Side chain swaps in a minibinder for an MPN domain-containing protein

How does a small protein grip an oily patch surrounded by charge? This site on an MPN domain-containing protein presents proline, tryptophan, leucine and methionine along a helix, with glutamates, arginines and a glutamine close by. A binder has to shield the nonpolar surface from water without leaving the polar groups buried and unpaired. All structures and outcomes here are computed, with nothing measured in the laboratory.

Target sequence: MTETESAILAHARRCAPAESCGFVVRAPEGERYFPCVNISGEPEAYFRMSPEDWLQAEMQGEIVALVHSHPGGLPWLSEADRRLQVQSDLPWWLVCRGAIHKFRCVPHLTGRRFEHGVTDCYTLFRGCLSSGGD

Starting binder, 73 residues: MSEEEMRRFEERLIRSLRLLIRLYKDAMENGLSEGMTASDLRRIYYFVRRHVRKMPEFSEEEERILRDALRNQ

A model of the two together, with the target as the first chain:
Amino acid sequence: MTETESAILAHARRCAPAESCGFVVRAPEGERYFPCVNISGEPEAYFRMSPEDWLQAEMQGEIVALVHSHPGGLPWLSEADRRLQVQSDLPWWLVCRGAIHKFRCVPHLTGRRFEHGVTDCYTLFRGCLSSGGD
Amino acid sequence: MSEEEMRRFEERLIRSLRLLIRLYKDAMENGLSEGMTASDLRRIYYFVRRHVRKMPEFSEEEERILRDALRNQ
């Protein structure tokens, strides 16, 4: 477990029962977690990030994933999360029950050839659409 | 900061602004009470404008949305 992942889990524990949120950022000195404030009016059920937190994370480095938690919830993204993920064009990492679940942004799957050991869902979708990808 | 690092930083800020424009549009169209406001978008727009050397060409839709947010305050 990386230092980034440890920071993510610690933040989720500190925020529970409220949802935590933040970003994984790649800076010149390495990858780290940028914790954000959940400004939702219903923070135990939803998360909402301020535009200022988003921009401050961008000032720190390249955002490579969005992170939030489901304290006592389910280990998958809600319909609302999926909509925001598409708009963000980012992988989303979800904390649930002390584990980190990583979700790629489905609509932005690249055209890649099938490879053994890759997740079947993405591989099958990729295969159907491949005509001259990378 | 090198020219390459500056360019990548500016691209990140512009990408974030484009996302925030879309979130503002969504909040307005769906009547979200906790959504992004015109004031929020205006603050972020000028923040980005201060930190990039050149603003990008926005789509016709993005231009309309920005014009609305900037005019209403």
């Amino acid at each position: 477990m990386t230092e980034t992942e440890s920071a993510i889990l610690a933040h989720a524990r500190r925020c529970a029962p409220a949802e935590s949120c933040g970003f994984v950022v790649r800076a010149p000195e390495g990858e780290r977690y940028f914790p954000c404030v959940n400004i939702s009016g219903e923070p135990e059920a939803y998360f909402r990030m301020s535009p200022e937190d988003w921009l401050q994370a961008e000032m720190q480095g390249e955002i490579v994933a969005l992170v939030h938690s489901h304290p006592g919830g389910l280990p998958w993204l809600s319909e609302a999360d999926r909509r925001l993920q598409v708009q963000s064009d980012l992988p989303w990492w979800l904390v649930c029950r002390g584990a980190i679940h990583k979700f790629r942004c489905v609509p932005h799957l690249t055209g890649r050839r099938f490879e053994h050991g890759v997740t079947d869902c993405y591989t099958l979708f990729r295969g159907c659409l491949s005509s001259g990808g990378d | 900061m090198s020219e390459e690092e500056m360019r990548r930083f500016e691209e990140r800020l512009i990408r974030s602004l484009r996302l925030l424009i879309r979130l503002y549009k969504d909040a307005m169209e769906n009547g979200l009470s906790e959504g992004m406001t015109a004031s929020d978008l205006r603050r972020i727009y000028y923040f980005v404008r201060r930190h990039v050397r050149k603003m990008p060409e926005f789509s016709e839709e993005e231009e309309r949305i920005l014009r609305d947010a900037l005019r209403n305050q």

The binder meets the site with two helices and the loop between them. Every swap is in the binder, and each design is compared with the parent, the best design so far. Swaps carry forward only when a design becomes the new parent.

Is Leu20Met, at a first-helix leucine resting on target Pro51, an upgrade over the starting binder? Yes, it is a predicted upgrade and becomes the parent. Met20 lies against target Trp54 and the binder shifts, bringing its Leu23 onto target Gln87 and its Glu34 into a hydrogen bond with target Ser40. The flexible, unbranched methionine may let the helix settle more closely.

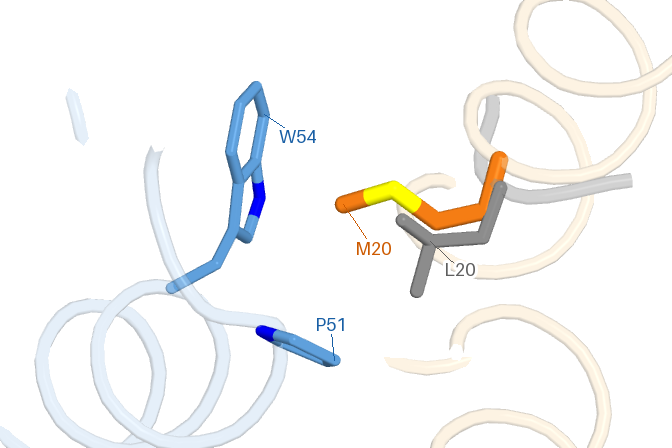
Leu20Met near target Pro51 and Trp54, with the old side chain gray, the new one orange and target residues blue. Only one of the repeated predictions is pictured each time, with dashes for its possible hydrogen bonds; only those that persist from model to model count as bonds in the text.

Do Ser16Leu, Leu17Met and Ser33Gly make a weaker binder? Ser16 hydrogen bonds to target Glu58, while the other two have no lasting contact. The design is not predicted to be weaker, just equivalent, so the parent stays. Leu16 leans on target Trp54 and Leu55, and positions 17 and 33 remain uninvolved. Added nonpolar contact may offset the lost hydrogen bond.

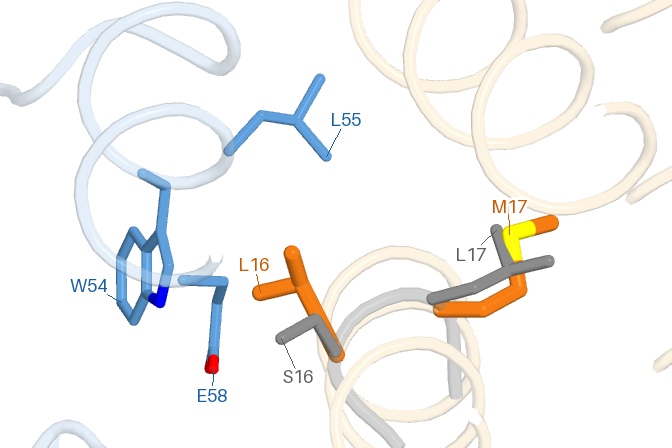
Ser16Leu and Leu17Met, with target Trp54, Leu55 and Glu58.

Is binding tighter or looser with Ser16Arg, Leu19Tyr and Asp26Ile? In the parent, Ser16 bonds to target Glu58, Leu19 nestles among target Trp54, Gln87 and Ser88, and Asp26 grazes target Arg83 and Gln87. The prediction is far looser. No reliable bound arrangement emerges, so crowding by the larger residues at 16 and 19 is only a possibility.

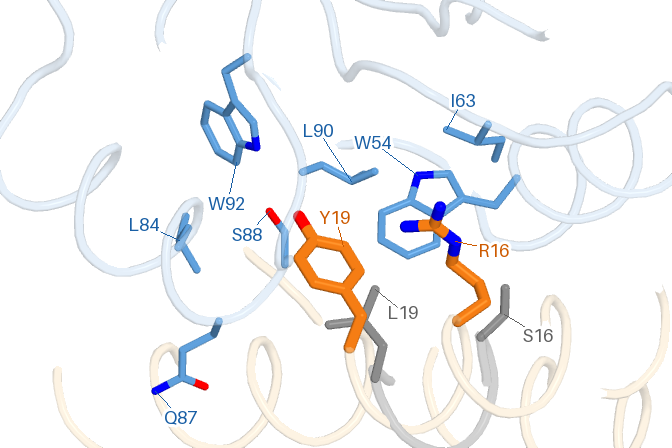
Leu19Tyr and Ser16Arg, with target residues including Trp54, Gln87 and Ser88.

Gain, loss or no change from Leu13His and Arg22Ser? Leu13 brushes target Leu55 and Glu58, and Arg22 hydrogen bonds to the backbone of target Gln87. The computed result is a loss. His13 only skims target Leu55, Glu58 and Met59, while Ser22 still bonds to target Gln87. A polar ring beside oily residues could be the cost, as could the missing reach of arginine.

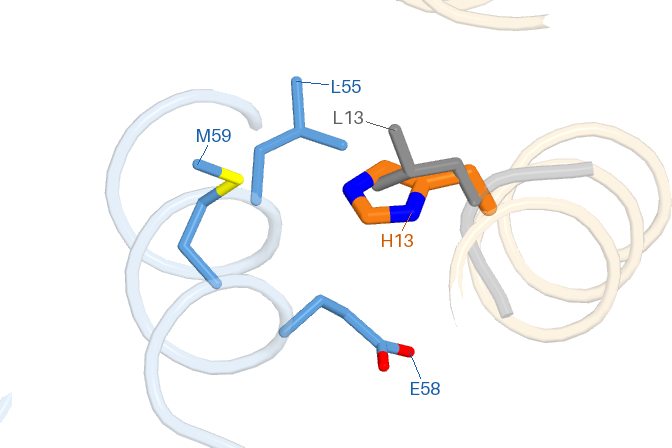
Leu13His beside target Leu55, Glu58 and Met59.

Are Ser16Arg, Arg22Asn and Arg43Ile an upgrade? Ser16 and Arg22 bond to target Glu58 and Gln87 respectively, and Arg43, on the second helix, covers target Pro51 and forms a salt bridge with target Glu52. No, they are a predicted downgrade. Arg16 pairs with target Glu58 and lies on target Trp54, which binder Leu19 leaves. Asn22 hardly reaches target Gln87, and Ile43 keeps only target Pro51. The new charge pair apparently cannot repay these losses.

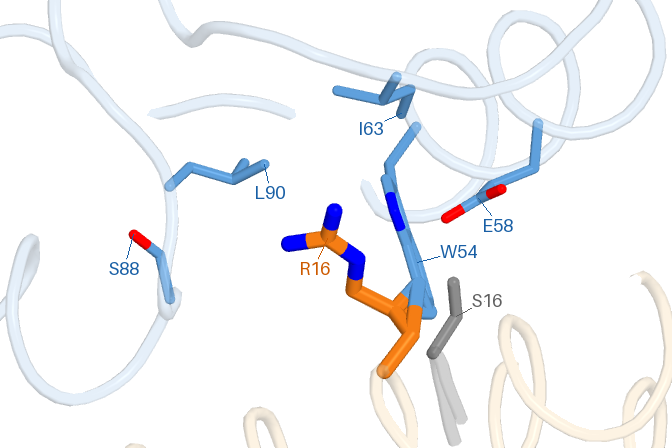
Ser16Arg, with target residues including Trp54 and Glu58.

Might Asp26Ser, Ile44Gly and Phe47Arg weaken the binder? Asp26 grazes target Arg83 and Gln87, Ile44 presses on target Pro51 and Leu55, and Phe47 also meets that leucine. In fact, modelled binding is far stronger, and this design becomes the parent. Ser26 and Gly44 make only glancing contacts, and Arg47 stays on target Leu55. Meanwhile binder Met20 gains target Pro51 and Leu55, and binder Ser16 gains target Trp54. Removing bulk at 44 may let the first helix seat better, though this design cannot separate the three swaps.

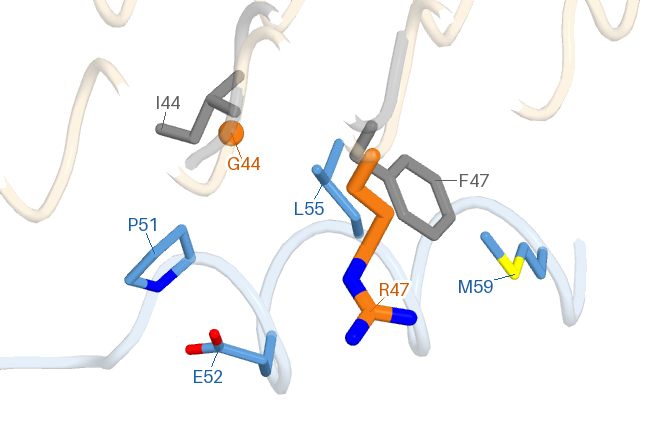
Phe47Arg and Ile44Gly, with target Pro51, Glu52, Leu55 and Met59.

Do Arg12Met and Arg43Tyr give a tighter or a looser binder? Arg12 forms a salt bridge with target Glu58 and hydrogen bonds to the target backbone at Glu58 and Gly61, while Arg43 pairs with target Glu52. Binding is expected to be far looser, and the binder has no dependable placement. Both replacements are uncharged, which probably leaves these acidic edges of the site without partners.

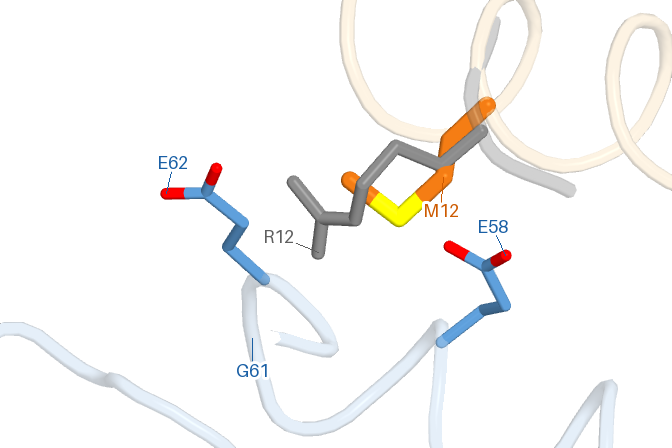
Arg12Met near target Glu58, Gly61 and Glu62.

Is there a gain, a loss or no change from Leu13Lys and Ser26Asn? Leu13 now rests on target Glu58, and Ser26 just reaches target Gln87. There is a large predicted loss, with no trustworthy complex to inspect. Lysine near a glutamate sounds attractive, but its charge may sit poorly beside the oily target Leu55 and Met59.

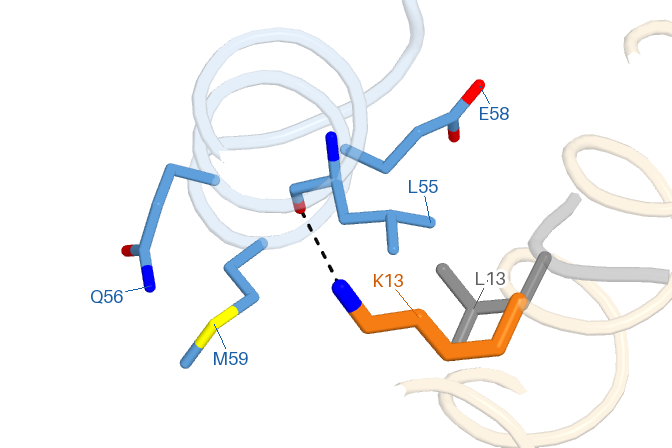
Leu13Lys, with target Leu55, Gln56, Glu58 and Met59.

Is Leu13Ile with Leu19Tyr an upgrade? Leu13 touches target Glu58, and Leu19 fits against target Trp54, Gln87 and Ser88. No, it is computed to be a steep downgrade. Ile13 adds target Leu55, and Tyr19 keeps the leucine's partners while bonding to the backbone of target Ser88. These contacts do not explain the drop, although the ring may be too large for a comfortable fit.

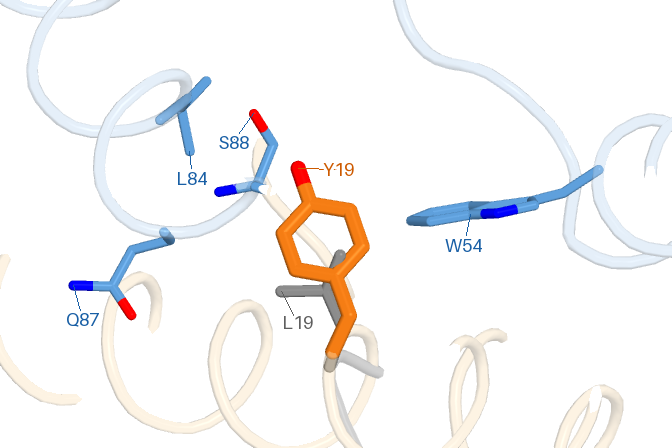
Leu19Tyr among target Trp54, Leu84, Gln87 and Ser88.

Would Arg47Phe, which replaces an arginine lying on target Leu55, make the binder weaker? Predicted binding is equivalent, and the parent keeps Arg47. Phe47 spreads over target Leu55, Gln56 and Met59 to no evident benefit. Arginine's hydrocarbon stem seems to cover enough, which suggests that the earlier large gain owes more to the swaps at 44 or 26.

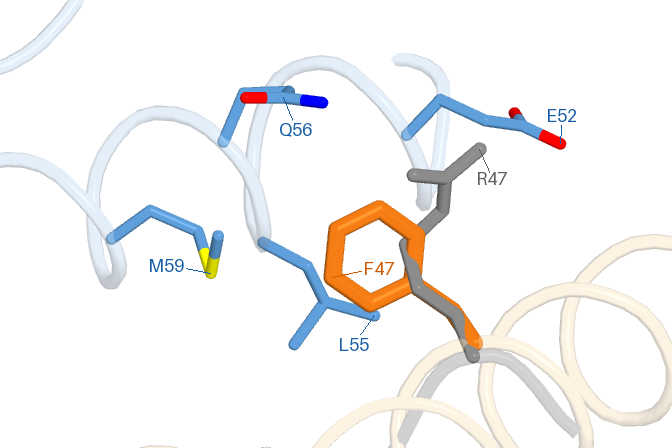
Arg47Phe, with target Glu52, Leu55, Gln56 and Met59.

Tighter or looser with Ser26His and Arg47His, where the serine grazes target Gln87 and the arginine covers target Leu55? Looser, by prediction. His26 settles on target Arg83 and Gln87 and His47 keeps target Leu55, but binder His51 comes off target Met59. Poorer seating of the second helix may contribute, and either swap could be responsible.

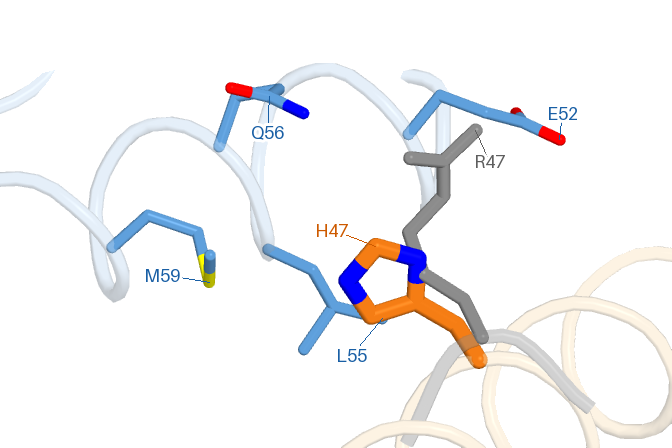
Arg47His, with target Glu52, Leu55, Gln56 and Met59.

Gain, loss or no change from Leu19Glu, Glu34Leu and Asp40Tyr? Leu19 sits against target Trp54, Gln87 and Ser88, the loop's Glu34 bonds to target Ser40, and Asp40 forms a salt bridge with target Arg48. The modelled loss is large, and the binder's position becomes uncertain. Putting charge into a nonpolar contact while removing polar pairings elsewhere plausibly does harm in several places.

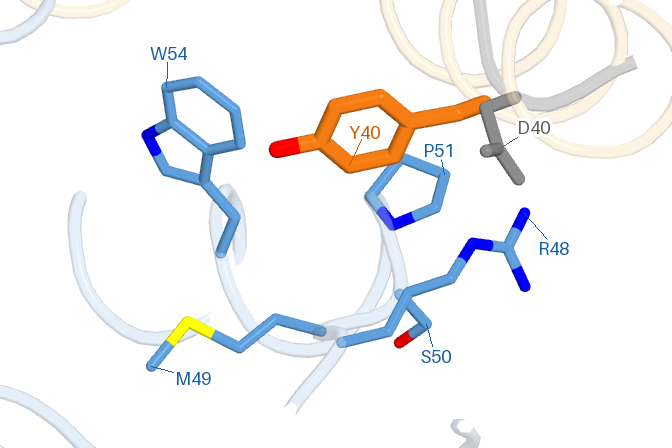
Asp40Tyr, with the variant laid onto the parent's pose, near target Arg48, Pro51 and Trp54.

Are Phe9Met and Ser26Asp an upgrade over the parent? Phe9 lies on target Met59, and Ser26 lightly touches target Gln87. Yes, they are a predicted upgrade, and both pass into the new parent. Met9 stays on target Met59, Asp26 forms a salt bridge with target Arg83, and binder Leu13 gains target Leu55 and Met59. A pliable methionine may make room for that leucine, and the charge pair may help, but this design cannot show which swap matters.

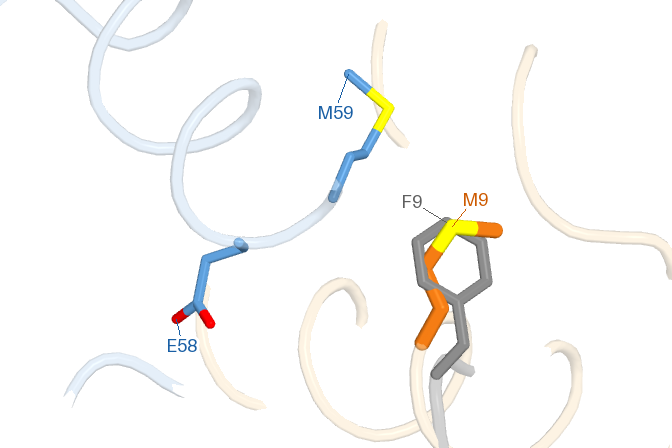
Phe9Met beside target Glu58 and Met59.

Do Asp26Val and Asp40Leu weaken binding? These aspartates pair with target Arg83 and Arg48 respectively. Yes, the design is expected to bind more weakly. The binder shifts, leaving Val26 just touching target Cys121 and Leu40 on target Pro51 and Phe125. Binder Leu19 loses target Gln87, and binder Leu23 loses target Trp54. One or both acids may help keep the helices aligned.

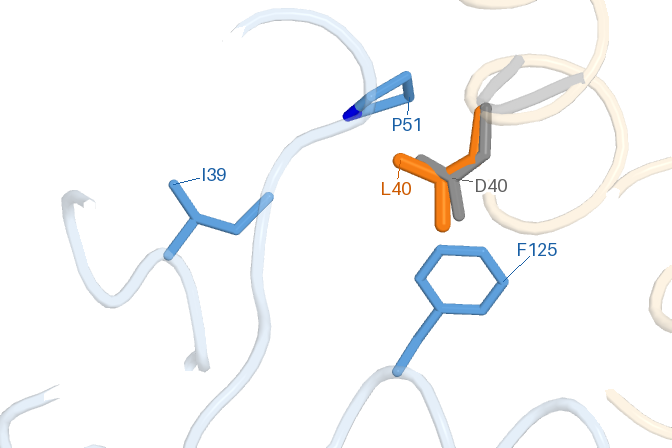
Asp40Leu, with the parent laid onto the new pose, near target Ile39, Pro51 and Phe125.

Is the design with Ser16Lys, Met20Thr and Leu23Trp tighter or looser than the parent? All three old residues touch target Trp54, with Ser16 hydrogen bonding to it and to target Glu58. It is predicted to be far looser, with no credible bound structure. Enlarging the flanking residues while shortening the middle one probably spoils the surface that cradles the target's tryptophan.

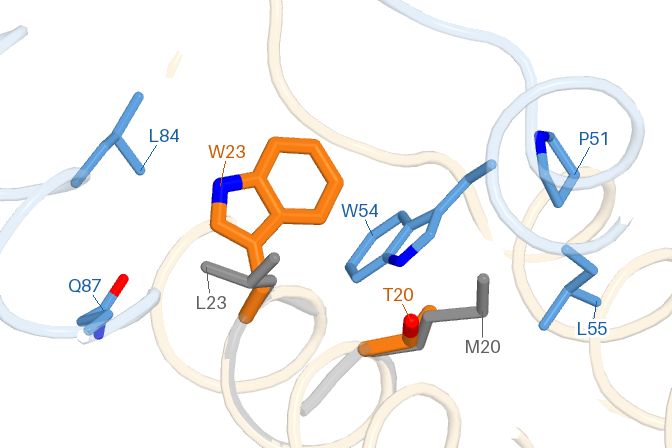
Leu23Trp and Met20Thr, with the variant laid onto the parent's pose, near target Pro51, Trp54, Leu55 and Gln87.

Do Glu34Phe and Val48Met bring a gain, a loss or no change? Glu34 bonds to target Ser40 and leans on target Tyr46, while Val48 meets target Leu55. They bring a computed loss. Phe34 turns to target Ala80 and Leu84, Met48 scarcely meets target Leu55, and binder Arg12 loses its salt bridge. The new oily contact seems a poor exchange for the loop's hydrogen bond and the valine's snug fit.

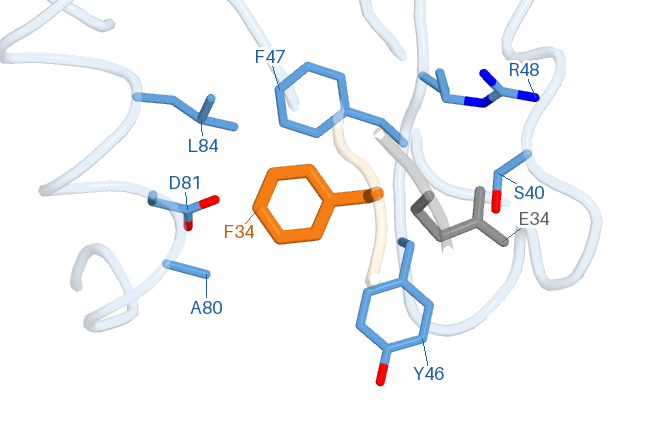
Glu34Phe, with target residues including Ser40, Tyr46, Ala80 and Leu84.

Is Asp26Gln, at the aspartate paired with target Arg83, an upgrade? No, the prediction is a sideways move, and Asp26 stays. Gln26 hydrogen bonds to target Gln87 instead, and the binder's loop backbone gains bonds to target Arg48. The salt bridge at 26 thus appears replaceable.

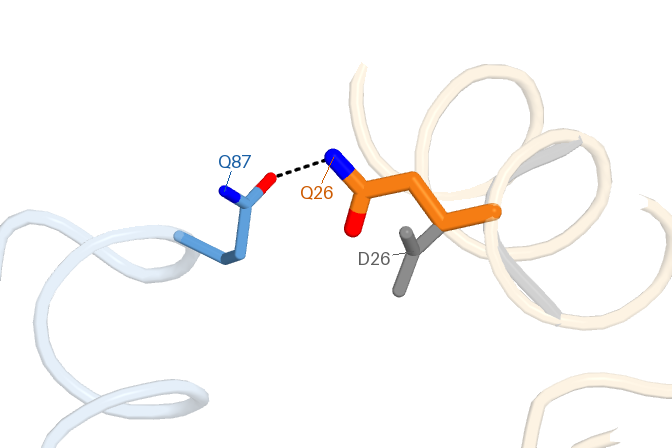
Asp26Gln, with the parent laid onto the new pose, beside target Gln87.

Do Glu5Leu, Leu19Tyr and Gly44Phe make a weaker binder? Glu5 brushes target Pro28, Leu19 rests on target Trp54 and Gln87, and Gly44 skims target Pro51 and Leu55. Yes, predicted binding is far weaker. Leu5 remains at the fringe, while Tyr19 adds target Ser88 and bonds to the backbone of target Leu84. Phe44 covers target Pro51, Trp54 and Leu55, and binder Met20 loses its hold on that proline and leucine. The ring at 44 may crowd out the methionine, but tyrosine at 19, present in two earlier large losses, could also be responsible.

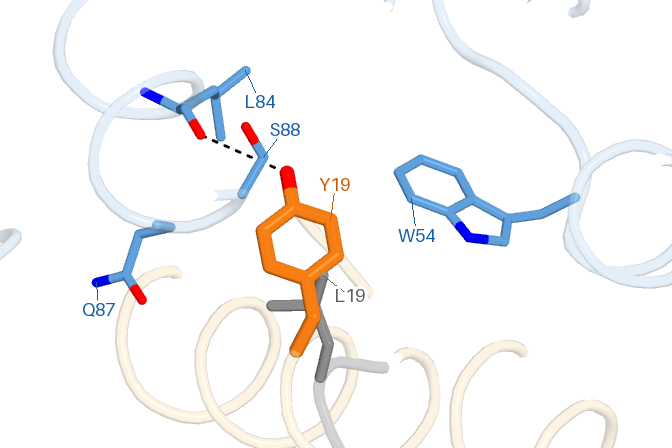
Leu19Tyr, with target Trp54, Leu84, Gln87 and Ser88.

Does Ser39Asp, at a second-helix serine with no persistent target contact, give a tighter or a looser binder? Neither: modelled affinity matches the parent's, so the parent stands. Asp39 also makes no lasting contact with the target. The salt bridges of binder Arg12 and Asp26 drop out without a clear penalty, a reason not to read too much into any one modelled contact.

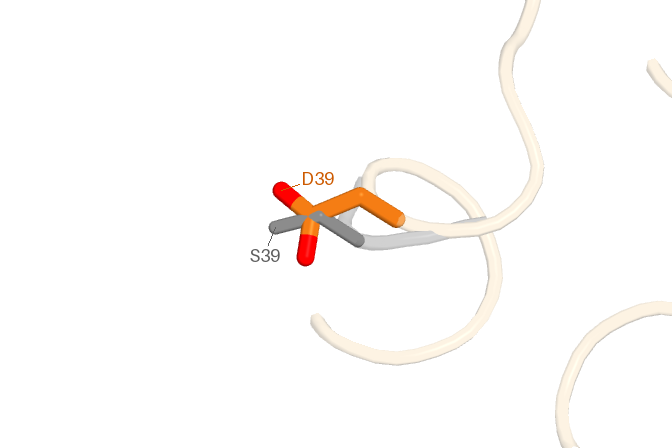
Ser39Asp, with no target residue close enough to be drawn.

The best design overall is the parent established by Phe9Met and Ser26Asp. It differs from the start by Phe9Met, Leu20Met, Ile44Gly and Phe47Arg, and it is predicted to bind far better, with a confidently modelled interface.

Its sequence: MSEEEMRRMEERLIRSLRLMIRLYKDAMENGLSEGMTASDLRRGYYRVRRHVRKMPEFSEEEERILRDALRNQ

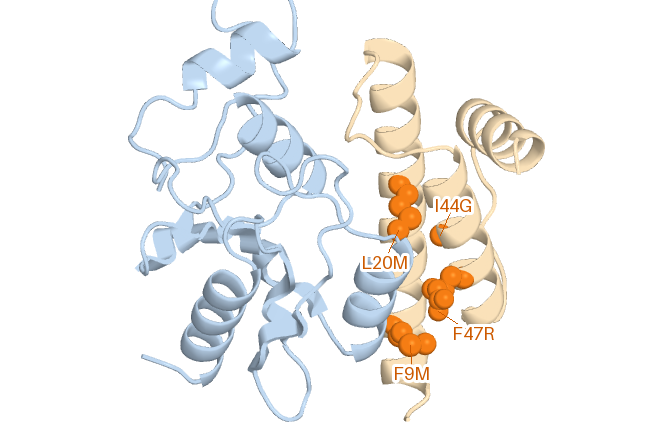
The whole final complex, with the target pale blue, the binder pale orange and side chains that differ from the start as orange spheres.

What, then, does this target want from a binder? The predictions favor medium-sized nonpolar side chains along the first helix: Leu19, Met20 and Leu23 around target Trp54, and Met9 and Leu13 toward target Met59. Methionine at 20 has the most direct support, since it improves predicted binding on its own. Position 16 accepts serine or leucine. On the second helix, Val48 and either arginine or phenylalanine at 47 cover target Leu55, while glycine at 44 seems to leave room for binder Met20.

Around that core, the predictions favor complementary polar groups: Arg12 for target Glu58 and the nearby backbone, Arg43 for target Glu52, Asp40 for target Arg48, and Glu34 for target Ser40. Position 26 takes aspartate or glutamine about equally well. The predictions disfavor designs that replace these polar partners with oily ones, or that carry tyrosine or glutamate at 19, long basic residues at 16, lysine or histidine at 13, or phenylalanine at 44. Those warnings come from combined swaps, so each is less certain than the general pattern of a closely fitted, uncrowded nonpolar core with matched polar groups at its rim.